Design review of a minibinder against a Feifania hominis C_GCAxxG_C_C family protein

An arginine on a helix late in the target chain stands out at this site, offering a positive charge, hydrogen bond donors and a long stalk for a binder to lean against. The target is a C_GCAxxG_C_C family protein from Feifania hominis, possibly a single domain of it, and the binder is a helical minibinder of 94 residues. Every structure and every effect on binding described here comes from computation, with nothing measured by experiment.

Target sequence: MSAREQRALALFGEGYSCAQAVMGAFADDLPLERSALLRMTSSMGAGMGRLREVCGAVTSMLLIDGLRHGPDSPDPDRKAAQYARVQALCKRFEAQFGSIICRELLGRAGAEPPTPEKRDSHYYSSRPCARLVAGAVRILEENWEESK

Starting binder sequence: DLMREFRRALRAEGASEDEQEQFMAALIMLGMAEDEEEFLEAAQRLHNAIRLIRGRRESIRELTEEEKEELLRARRRISDPDELARAVIEILDQ

Predicted starting complex, target first:
């Protein structure tokens, strides 16, 4: 388990969302302030605020990739290249975990009220979310070599 | 809650940020373990973290077969995650 994976799990255990845990593990290597990165990802936890849509670990993985590789102009060739990167990252995540959708990963029926669940030991032991967080970090690190 | 309790205790003991991260990550891994192999891997990491925090790096070693058996007995006996985590730490902090 890498230093970034350990950092992400520790952040998740501190109460940060899955999205914030993944982002926080890379914050020192990104061109934005840590607080801005954490605030941006605060909306993505629990599958977009407990709608149980896209997993927050996936969302942060994609945001980090976009910050490093994504176009800041409307160039169609660069857009297509970034979308290919998105699809490749999501396919790797799906291959390991079976889905990119929070409700599917948790076995939940759908959207839930906005009140967050308590962060007790049962929360951490009964869910795949810590594995999803570590997995997203590992997938990014495996593709990080070109930034050295 | 248990996670907040442990982090507060680690800070009071003067653990570095890196030592706190290692301990907390190992504790999360322990709680999410799906089989005996994963559980013992998490326990090994927790053993290492405890020794580092206590300034006893030279005491880091592989878990003995006796320790593994005791840890697995605790896992089978204790269903409450908080109680299990405390029992594991007690076994390892010798």
């Amino acid at each position: 388990m890498s230093a970034r994976e350990q950092r992400a799990l520790a952040l998740f255990g501190e109460g940060y969302s899955c999205a914030q845990a993944v982002m926080g593990a890379f914050a020192d290597d990104l061109p934005l302030e840590r607080s801005a990165l954490l605030r941006m990802t605060s909306s993505m936890g629990a599958g977009m605020g407990r709608l149980r849509e896209v997993c927050g670990a996936v969302t942060s993985m994609l945001l980090i990739d976009g910050l490093r590789h994504g176009p800041d102009s409307p160039d169609p060739d660069r857009k297509a290249a970034q979308y290919a990167r998105v699809q490749a990252l999501c396919k790797r995540f799906e291959a390991q975990f079976g889905s990119i959708i929070c409700r599917e990963l948790l076995g939940r029926a759908g959207a839930e009220p906005p009140t967050p669940e308590k962060r007790d030991s049962h929360y951490y032991s009964s869910r795949p979310c810590a594995r999803l967080v570590a997995g997203a970090v590992r997938i990014l690190e495996e593709n990080w070599e070109e930034s050295k | 809650d248990l996670m907040r309790e442990f982090r507060r205790a680690l800070r009071a003991e003067g653990a570095s940020e890196d030592e706190q991260e290692q301990f907390m990550a190992a504790l999360i891994m322990l709680g999410m373990a799906e089989d005996e192999e994963e559980f013992l891997e998490a326990a090994q990491r927790l053993h290492n973290a405890i020794r580092l925090i206590r300034g006893r790096r030279e005491s880091i070693r592989e878990l003995t077969e006796e320790e593994k058996e005791e840890l697995l007995r605790a896992r089978r006996r204790i269903s409450d995650p908080d109680e299990l985590a405390r029992a594991v730490i007690e076994i390892l902090d010798q």

That arginine is target Arg131. In the starting model it forms salt bridges with binder Glu34 and Glu38 and a hydrogen bond with the backbone of binder Met32. The binder's second helix lies across the site, with Glu21 pairing with target Arg7, and Met24, Ala25, Ile28 and Met29 resting against target Ala10, Gln6, Gly13 with Tyr124, and Met1, respectively. At the edges, the binder's own Arg7 pairs with target Glu14, binder Arg45 touches target Met1, and binder Pro81 and Asp82 meet target Ser121. Each mutant is made from the best design so far and compared with it. Mutations always refer to binder residues.

The binder is first changed by Glu34 to Asp and Arg45 to Gln, with no net effect on predicted binding. The shorter Asp34, in the loop after the second helix, keeps the salt bridge to target Arg131 but no longer lies along its side chain. Gln45, in the third helix, loses touch with target Met1, and binder Ile28 comes away from target Gly13. These contacts appear to be dispensable here. The starting design stays in place.

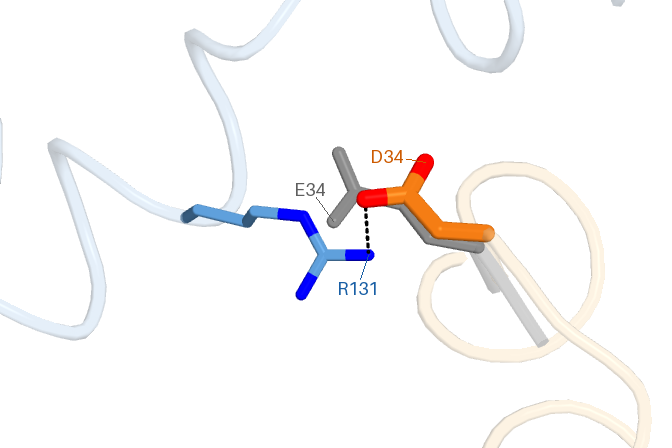
Glu34 to Asp beside target Arg131, with the old side chain in gray, the new one in orange and the target in blue. Throughout, dashed lines are the polar contacts of just the one model drawn; a bond that most other predictions lack is treated as absent in the text.

Modelling suggests that Glu21 to Ser with Glu38 to Phe greatly loosens binding. The two glutamates had paired with target Arg7 and Arg131, and without them the binder cannot be placed reliably on the target, so there are no new contacts to interpret. Removing an acidic partner from both arginines is a plausible cause, although this mutant cannot apportion the loss. Neither mutation is kept.

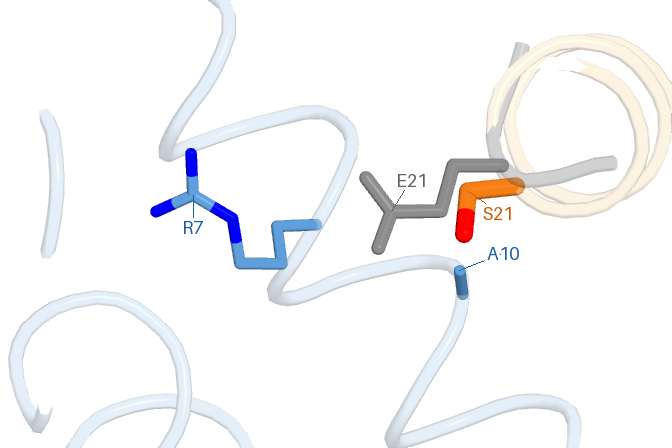
Glu21 to Ser, shown with target Arg7 and Ala10.

If Arg57 were changed to Pro, binding would probably be untouched. This loop position makes no lasting contact with the target as either residue, and the loop seems to accept proline's restricted backbone. The mutation is not carried forward.

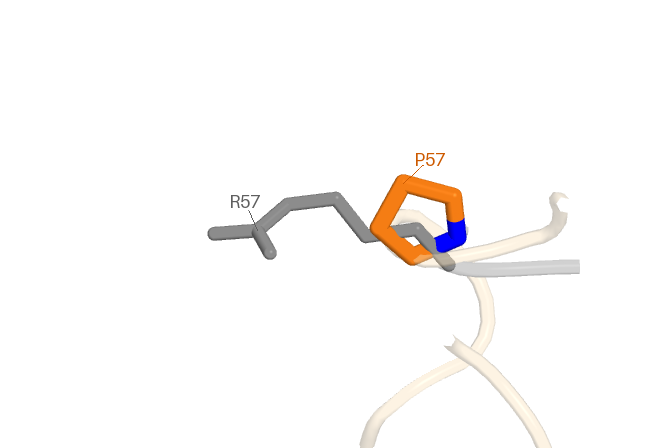
Arg57 to Pro, with no target residue near enough to be drawn.

Swapped in alone, Glu38 to Phe impairs predicted binding. The glutamate had reached from the third helix to form a salt bridge with target Arg131, whereas the phenylalanine finds no steady partner. The hydrogen bond between that arginine and the backbone of binder Met32 also goes, and a new contact between binder Ile28 and target Leu9 does not make up the difference. An aromatic ring can stack against an arginine, but this position seems to need the charge. The drop is smaller than when Glu21 changed as well, hinting that both acids contribute. Glu38 stays.

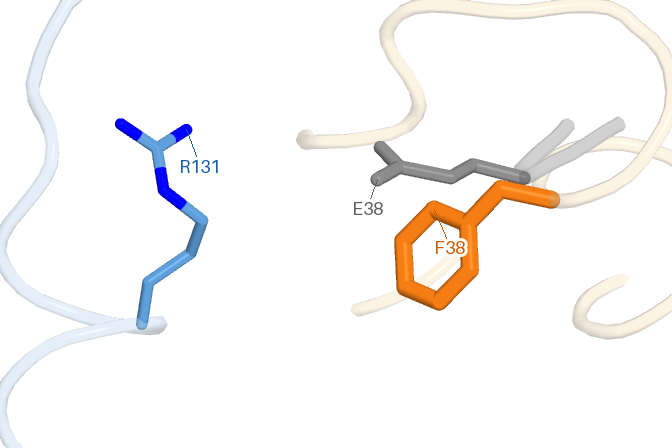
Glu38 to Phe, shown with target Arg131.

Gln20 to Leu with Ile28 to Val yields a binder expected to grip the target more firmly. Both positions are in the second helix, and residue 20 has no steady target contact before or after. Ile28 had rested against target Gly13 and Tyr124, while the smaller Val28 meets target Leu9 instead. Nearby, binder Glu21 gains a hydrogen bond to target Gln6, and binder Gln22 settles against the same residue. The helix may seat better with less bulk at position 28, but leucine also favors helical structure, and neither mutation is tried alone. Both are kept, making this the best design so far.

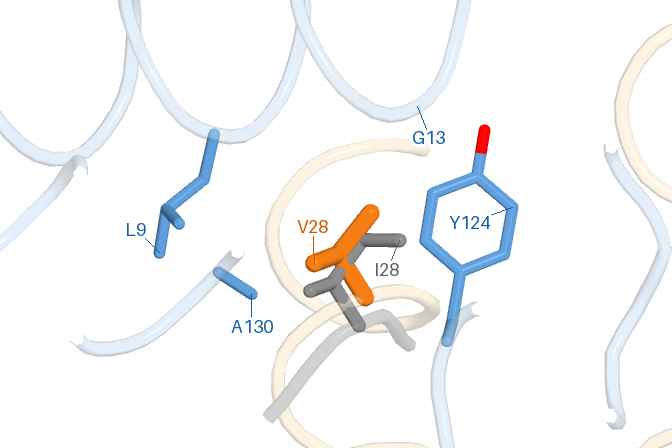
Ile28 to Val among target Leu9, Gly13, Tyr124 and Ala130.

According to the model, combining Leu2 to Tyr, Glu21 to Leu and Arg45 to Tyr sharply decreases binding. Tyr2 makes a new contact with target Ser121, and Tyr45 keeps the contact with target Met1 while adding a hydrogen bond to its backbone. Leu21 still lies against target Arg7 and Ala10, but it can form neither the salt bridge to Arg7 nor the hydrogen bond to target Gln6, and binder Gln22 leaves Gln6 too. The lost polar interactions are the likeliest explanation, though the tyrosines could carry costs of their own. All three mutations are dropped.

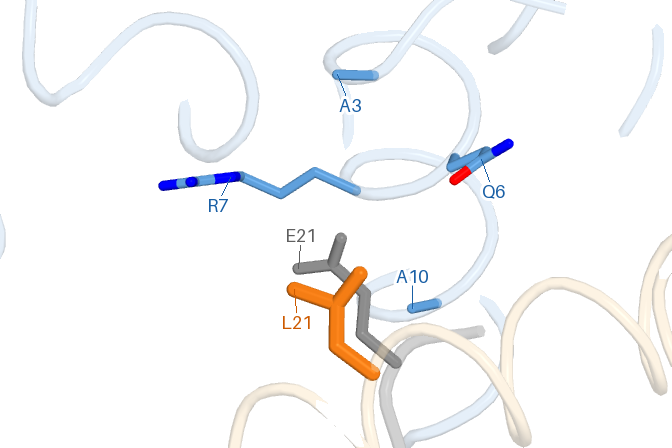
Glu21 to Leu, shown with target Ala3, Gln6, Arg7 and Ala10.

The next mutant carries Gln22 to Glu and Asp82 to Glu, and what follows is weaker predicted binding. Glu22 stays against target Gln6, but binder Glu21 loses its hydrogen bond to that residue. In the fifth helix, Asp82 had formed a hydrogen bond with target Ser121, which the longer Glu82 only grazes. A second acid beside Glu21 may disturb it, or the extra length at position 82 may fit poorly. The two effects cannot be separated, and the mutant is set aside.

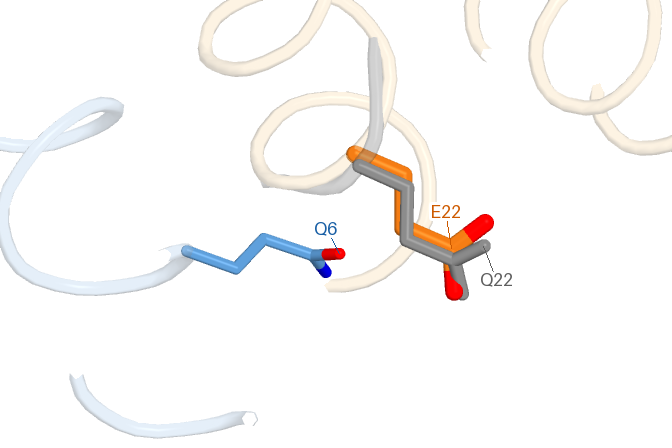
Gln22 to Glu beside target Gln6.

The modelled complex suggests that Gln22 to Arg leaves binding essentially unchanged. The arginine only brushes target Gln6, where the glutamine had rested against it, so that contact probably contributes little. Gln22 is retained.

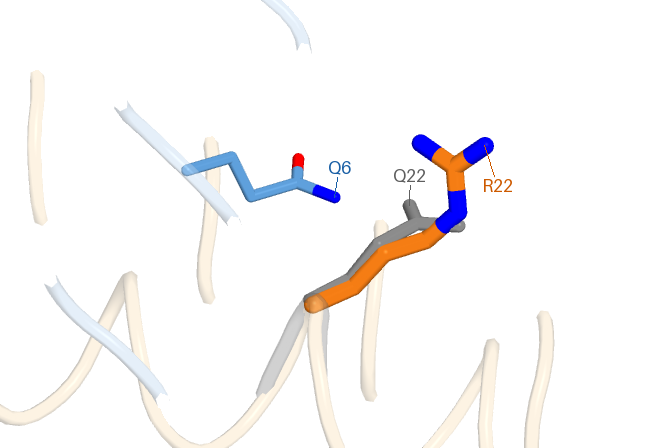
Gln22 to Arg beside target Gln6.

If Asp1 to Glu, Arg7 to Lys and Arg45 to Ala were made together, binding would probably be badly compromised. Glu1 makes fuller contact with target Arg119 than the aspartate did. Lys7, in the first helix, keeps the salt bridge to target Glu14 but loses the arginine's close fit against it, and Ala45 no longer reaches target Met1. Binder Glu21 also loses its hydrogen bond to target Gln6, and binder Gln22 its contact there. Since the Met1 contact was lost earlier without evident cost, it is an unconvincing explanation on its own. Several small losses may add up, but the contacts do not clearly account for so large a drop. None of these mutations is kept.

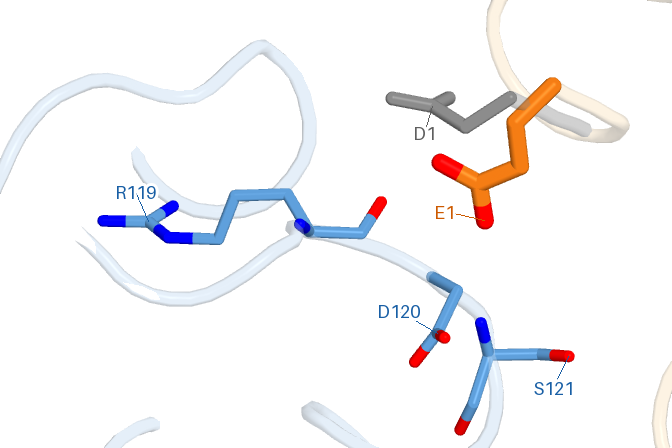
Asp1 to Glu, shown with target Arg119, Asp120 and Ser121.

Introduced into the best design so far, Glu38 to Arg lowers computed binding. The salt bridge to target Arg131 disappears, and the new side chain makes no lasting target contact. Repulsion between the arginines is possible, but neutral phenylalanine also did worse here, so the missing negative charge is the simpler reading. Glu38 stays again.

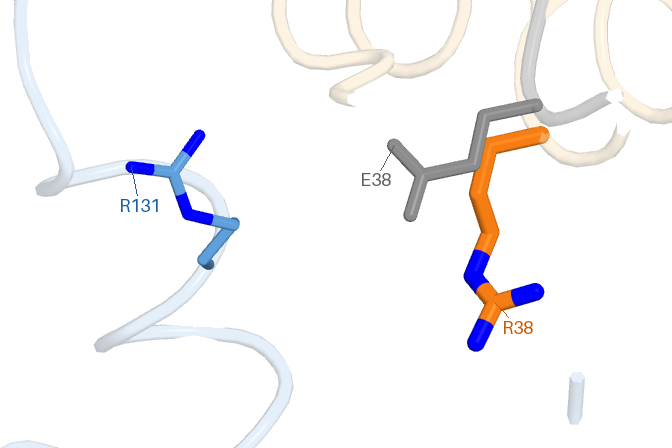
Glu38 to Arg, shown with target Arg131.

Met3 to Val, Glu21 to Gln and Gly31 to Thr together give a binder predicted to hold the target far less firmly. Val3 touches target Gly13 as the methionine did, and Thr31, like the glycine, only skims target Tyr124 and Ser125. Gln21 remains against target Arg7 and Ala10 but loses the salt bridge and the hydrogen bond to target Gln6. Binder Gln22 and Val28 also come away from target Gln6 and Leu9, suggesting that the second helix sits less well. The mutant is discarded.

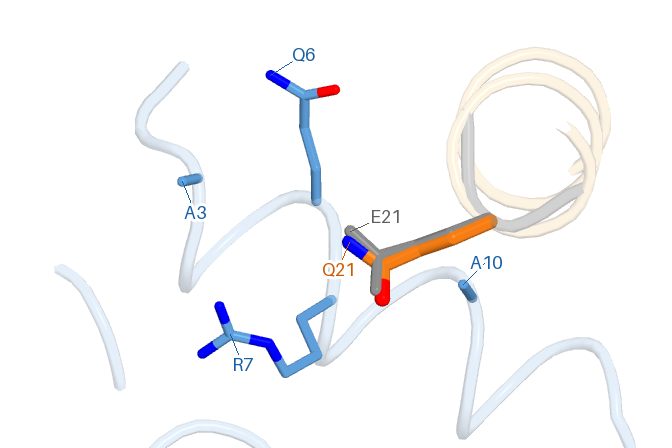
Glu21 to Gln in the triple mutant, shown with target Ala3, Gln6, Arg7 and Ala10.

In the model, Glu21 to Gln by itself decreases binding. The salt bridge to target Arg7 and the hydrogen bond to target Gln6 are lost again, along with the contact from binder Gln22. Glutamine has nearly the shape of glutamate and still lies against target Arg7 and Ala10, so the carboxylate appears to be what matters, consistent with the serine and leucine mutants. The loss is smaller than in the triple mutant, implying an added cost from Val3, Thr31 or both. Glu21 is retained.

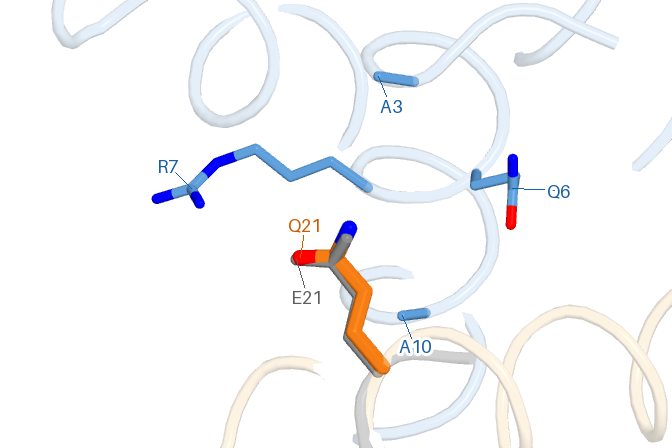
Glu21 to Gln alone, shown with target Ala3, Gln6, Arg7 and Ala10.

When the binder is changed by Glu34 to Asp and Pro81 to Leu, predicted binding comes out about the same. Asp34 once more keeps the salt bridge to target Arg131 while giving up the snug side-chain contact. Leu81, in the fifth helix, touches target Ser121 as the proline did. Both positions seem to allow some variation, and neither mutation is adopted.

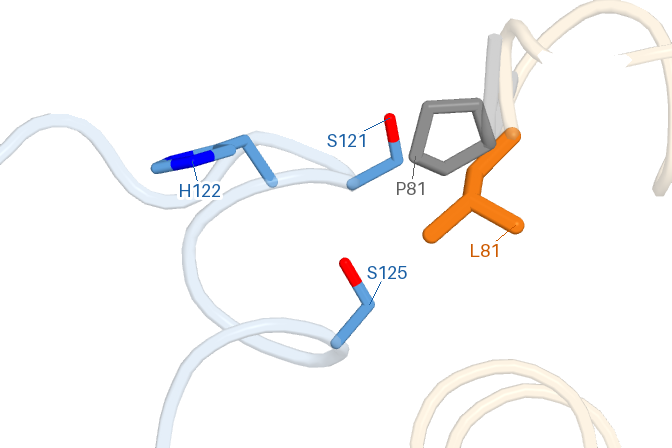
Pro81 to Leu, shown with target Ser121, His122 and Ser125.

Modelling indicates that Gln22 to His, Met29 to Ser and Asp82 to Glu together weaken binding severely. The original residues had engaged target Gln6, Met1 and Ser121, respectively, and the mutant has no dependable placement on the target. Trading the greasy Met29 for a small polar serine may strip useful nonpolar surface from the second helix. However, Glu82 has now appeared in two poorer mutants and His22 is not tried alone, so the cause remains open. The best design so far is unchanged.

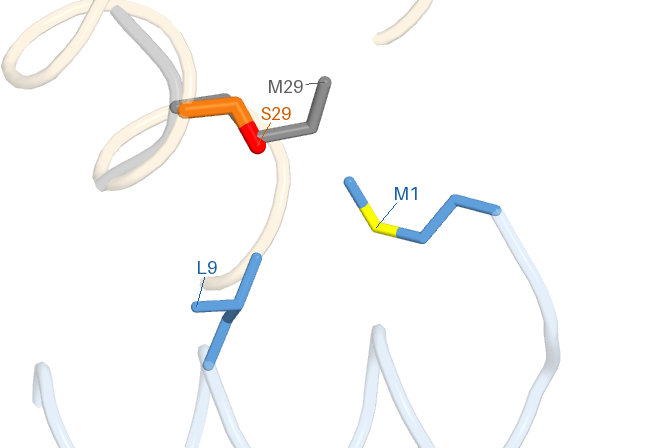
Met29 to Ser, shown with target Met1 and Leu9.

If Gly31 were changed to His, binding would probably improve. The glycine, late in the second helix, hardly reaches target Tyr124 and Ser125. Histidine rests against both and against target Ser121, with which it also forms a hydrogen bond. Its flat, polar ring seems to fill open space along a patch of hydroxyl-bearing residues, which the shorter, branched threonine did not do. This single mutation is carried forward into the best design so far.

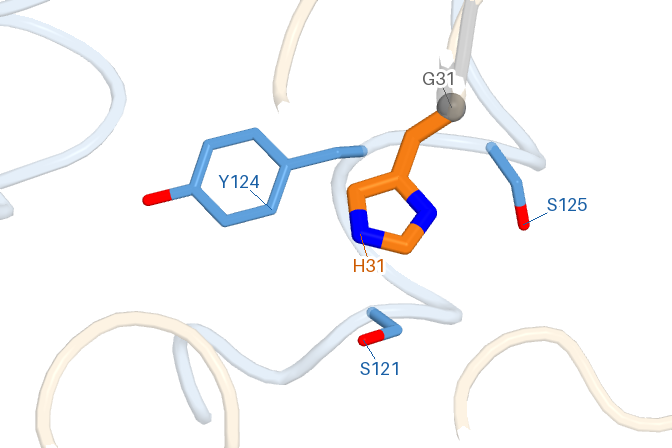
Gly31 to His among target Ser121, Tyr124 and Ser125.

Swapped into that design, Gln22 to Ser with His31 to Asn impairs predicted binding. Ser22 forms a hydrogen bond to target Gln6, which the glutamine had simply rested against. Asn31 still touches target Ser121 and Tyr124, but loses the hydrogen bond to Ser121 and the contact with target Ser125. The shorter reach of asparagine is the likelier cause, given what histidine achieved alone, although Ser22 may share in it. His31 and Gln22 stay.

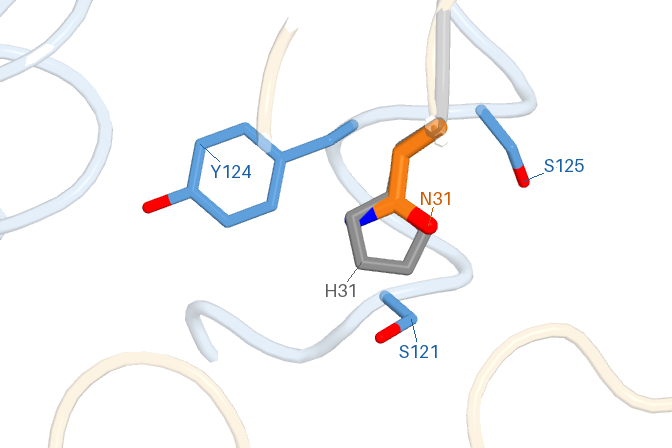
His31 to Asn among target Ser121, Tyr124 and Ser125.

Leu20 to Ala, Glu34 to Gln and Gln44 to Asn yield a binder computed to grip the target more firmly. Positions 20 and 44 make no steady target contact before or after. Gln34 still lies along target Arg131, with a hydrogen bond replacing the salt bridge. Elsewhere, binder Pro81 gains contact with target Ser125, while binder Asp82 loses its hydrogen bond to target Ser121. A neutral partner at position 34 may suffice because Glu38 still supplies the charge, but the contacts do not clearly explain the gain, and no one mutation can take the credit. All three are kept.

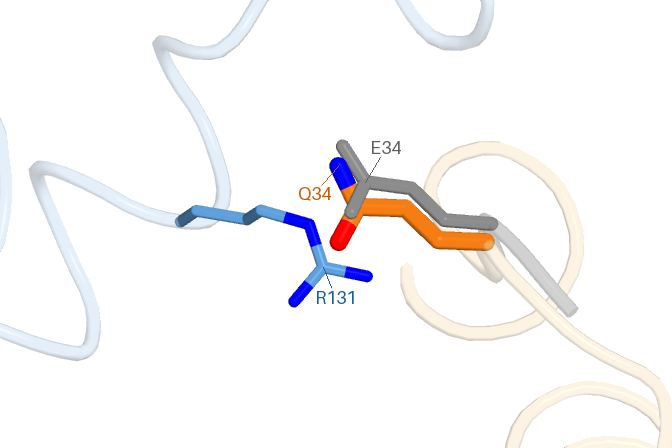
Glu34 to Gln beside target Arg131.

This mutant is the best design overall. It differs from the start by Gln20 to Ala, Ile28 to Val, Gly31 to His, Glu34 to Gln and Gln44 to Asn. Its interface is modelled with confidence, and its predicted binding is far better than that of the starting design.

Final binder sequence: DLMREFRRALRAEGASEDEAEQFMAALVMLHMAQDEEEFLEAANRLHNAIRLIRGRRESIRELTEEEKEELLRARRRISDPDELARAVIEILDQ

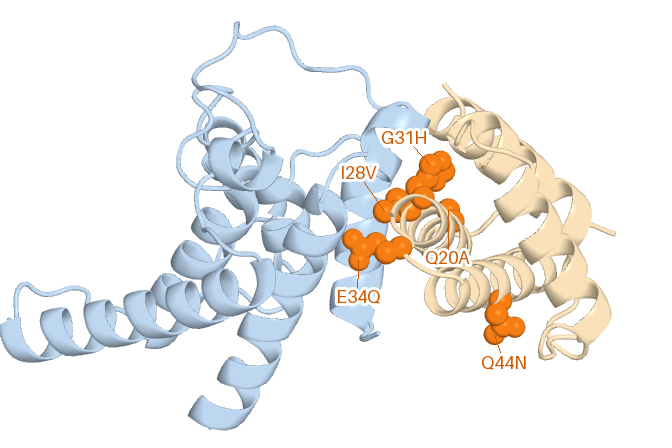
The whole final complex, with the target in pale blue, the binder in pale orange and the side chains that differ from the start as orange spheres.

For this target, the predictions favor a binder with an acid for each of two target arginines: Glu21 for Arg7, with a hydrogen bond to target Gln6, and Glu38 for Arg131. They also favor histidine at binder position 31, long enough to lie against target Tyr124 and Ser125 and hydrogen bond to Ser121. These three positions have the support of single mutations. Between the arginines, the favored design presents nonpolar side chains, Met24, Ala25, Val28, Met29 and Met32, to target Met1, Gln6, Leu9, Ala10, Gly13 and Ala130, though their individual contributions are not established. Binder position 34 accepts an acid or an amide able to engage target Arg131, and there appears to be some freedom at positions 20, 22, 45, 57 and 81.

The predictions argue most clearly against neutralizing Glu21 or replacing Glu38 with an aromatic or basic residue. With less certainty, since these mutations come only in combinations, they also disfavor a shorter side chain in place of His31, serine at position 29, glutamate at position 82 and lysine in place of the binder's Arg7. In these models, new contacts at the rim do not compensate for leaving either target arginine without its acid.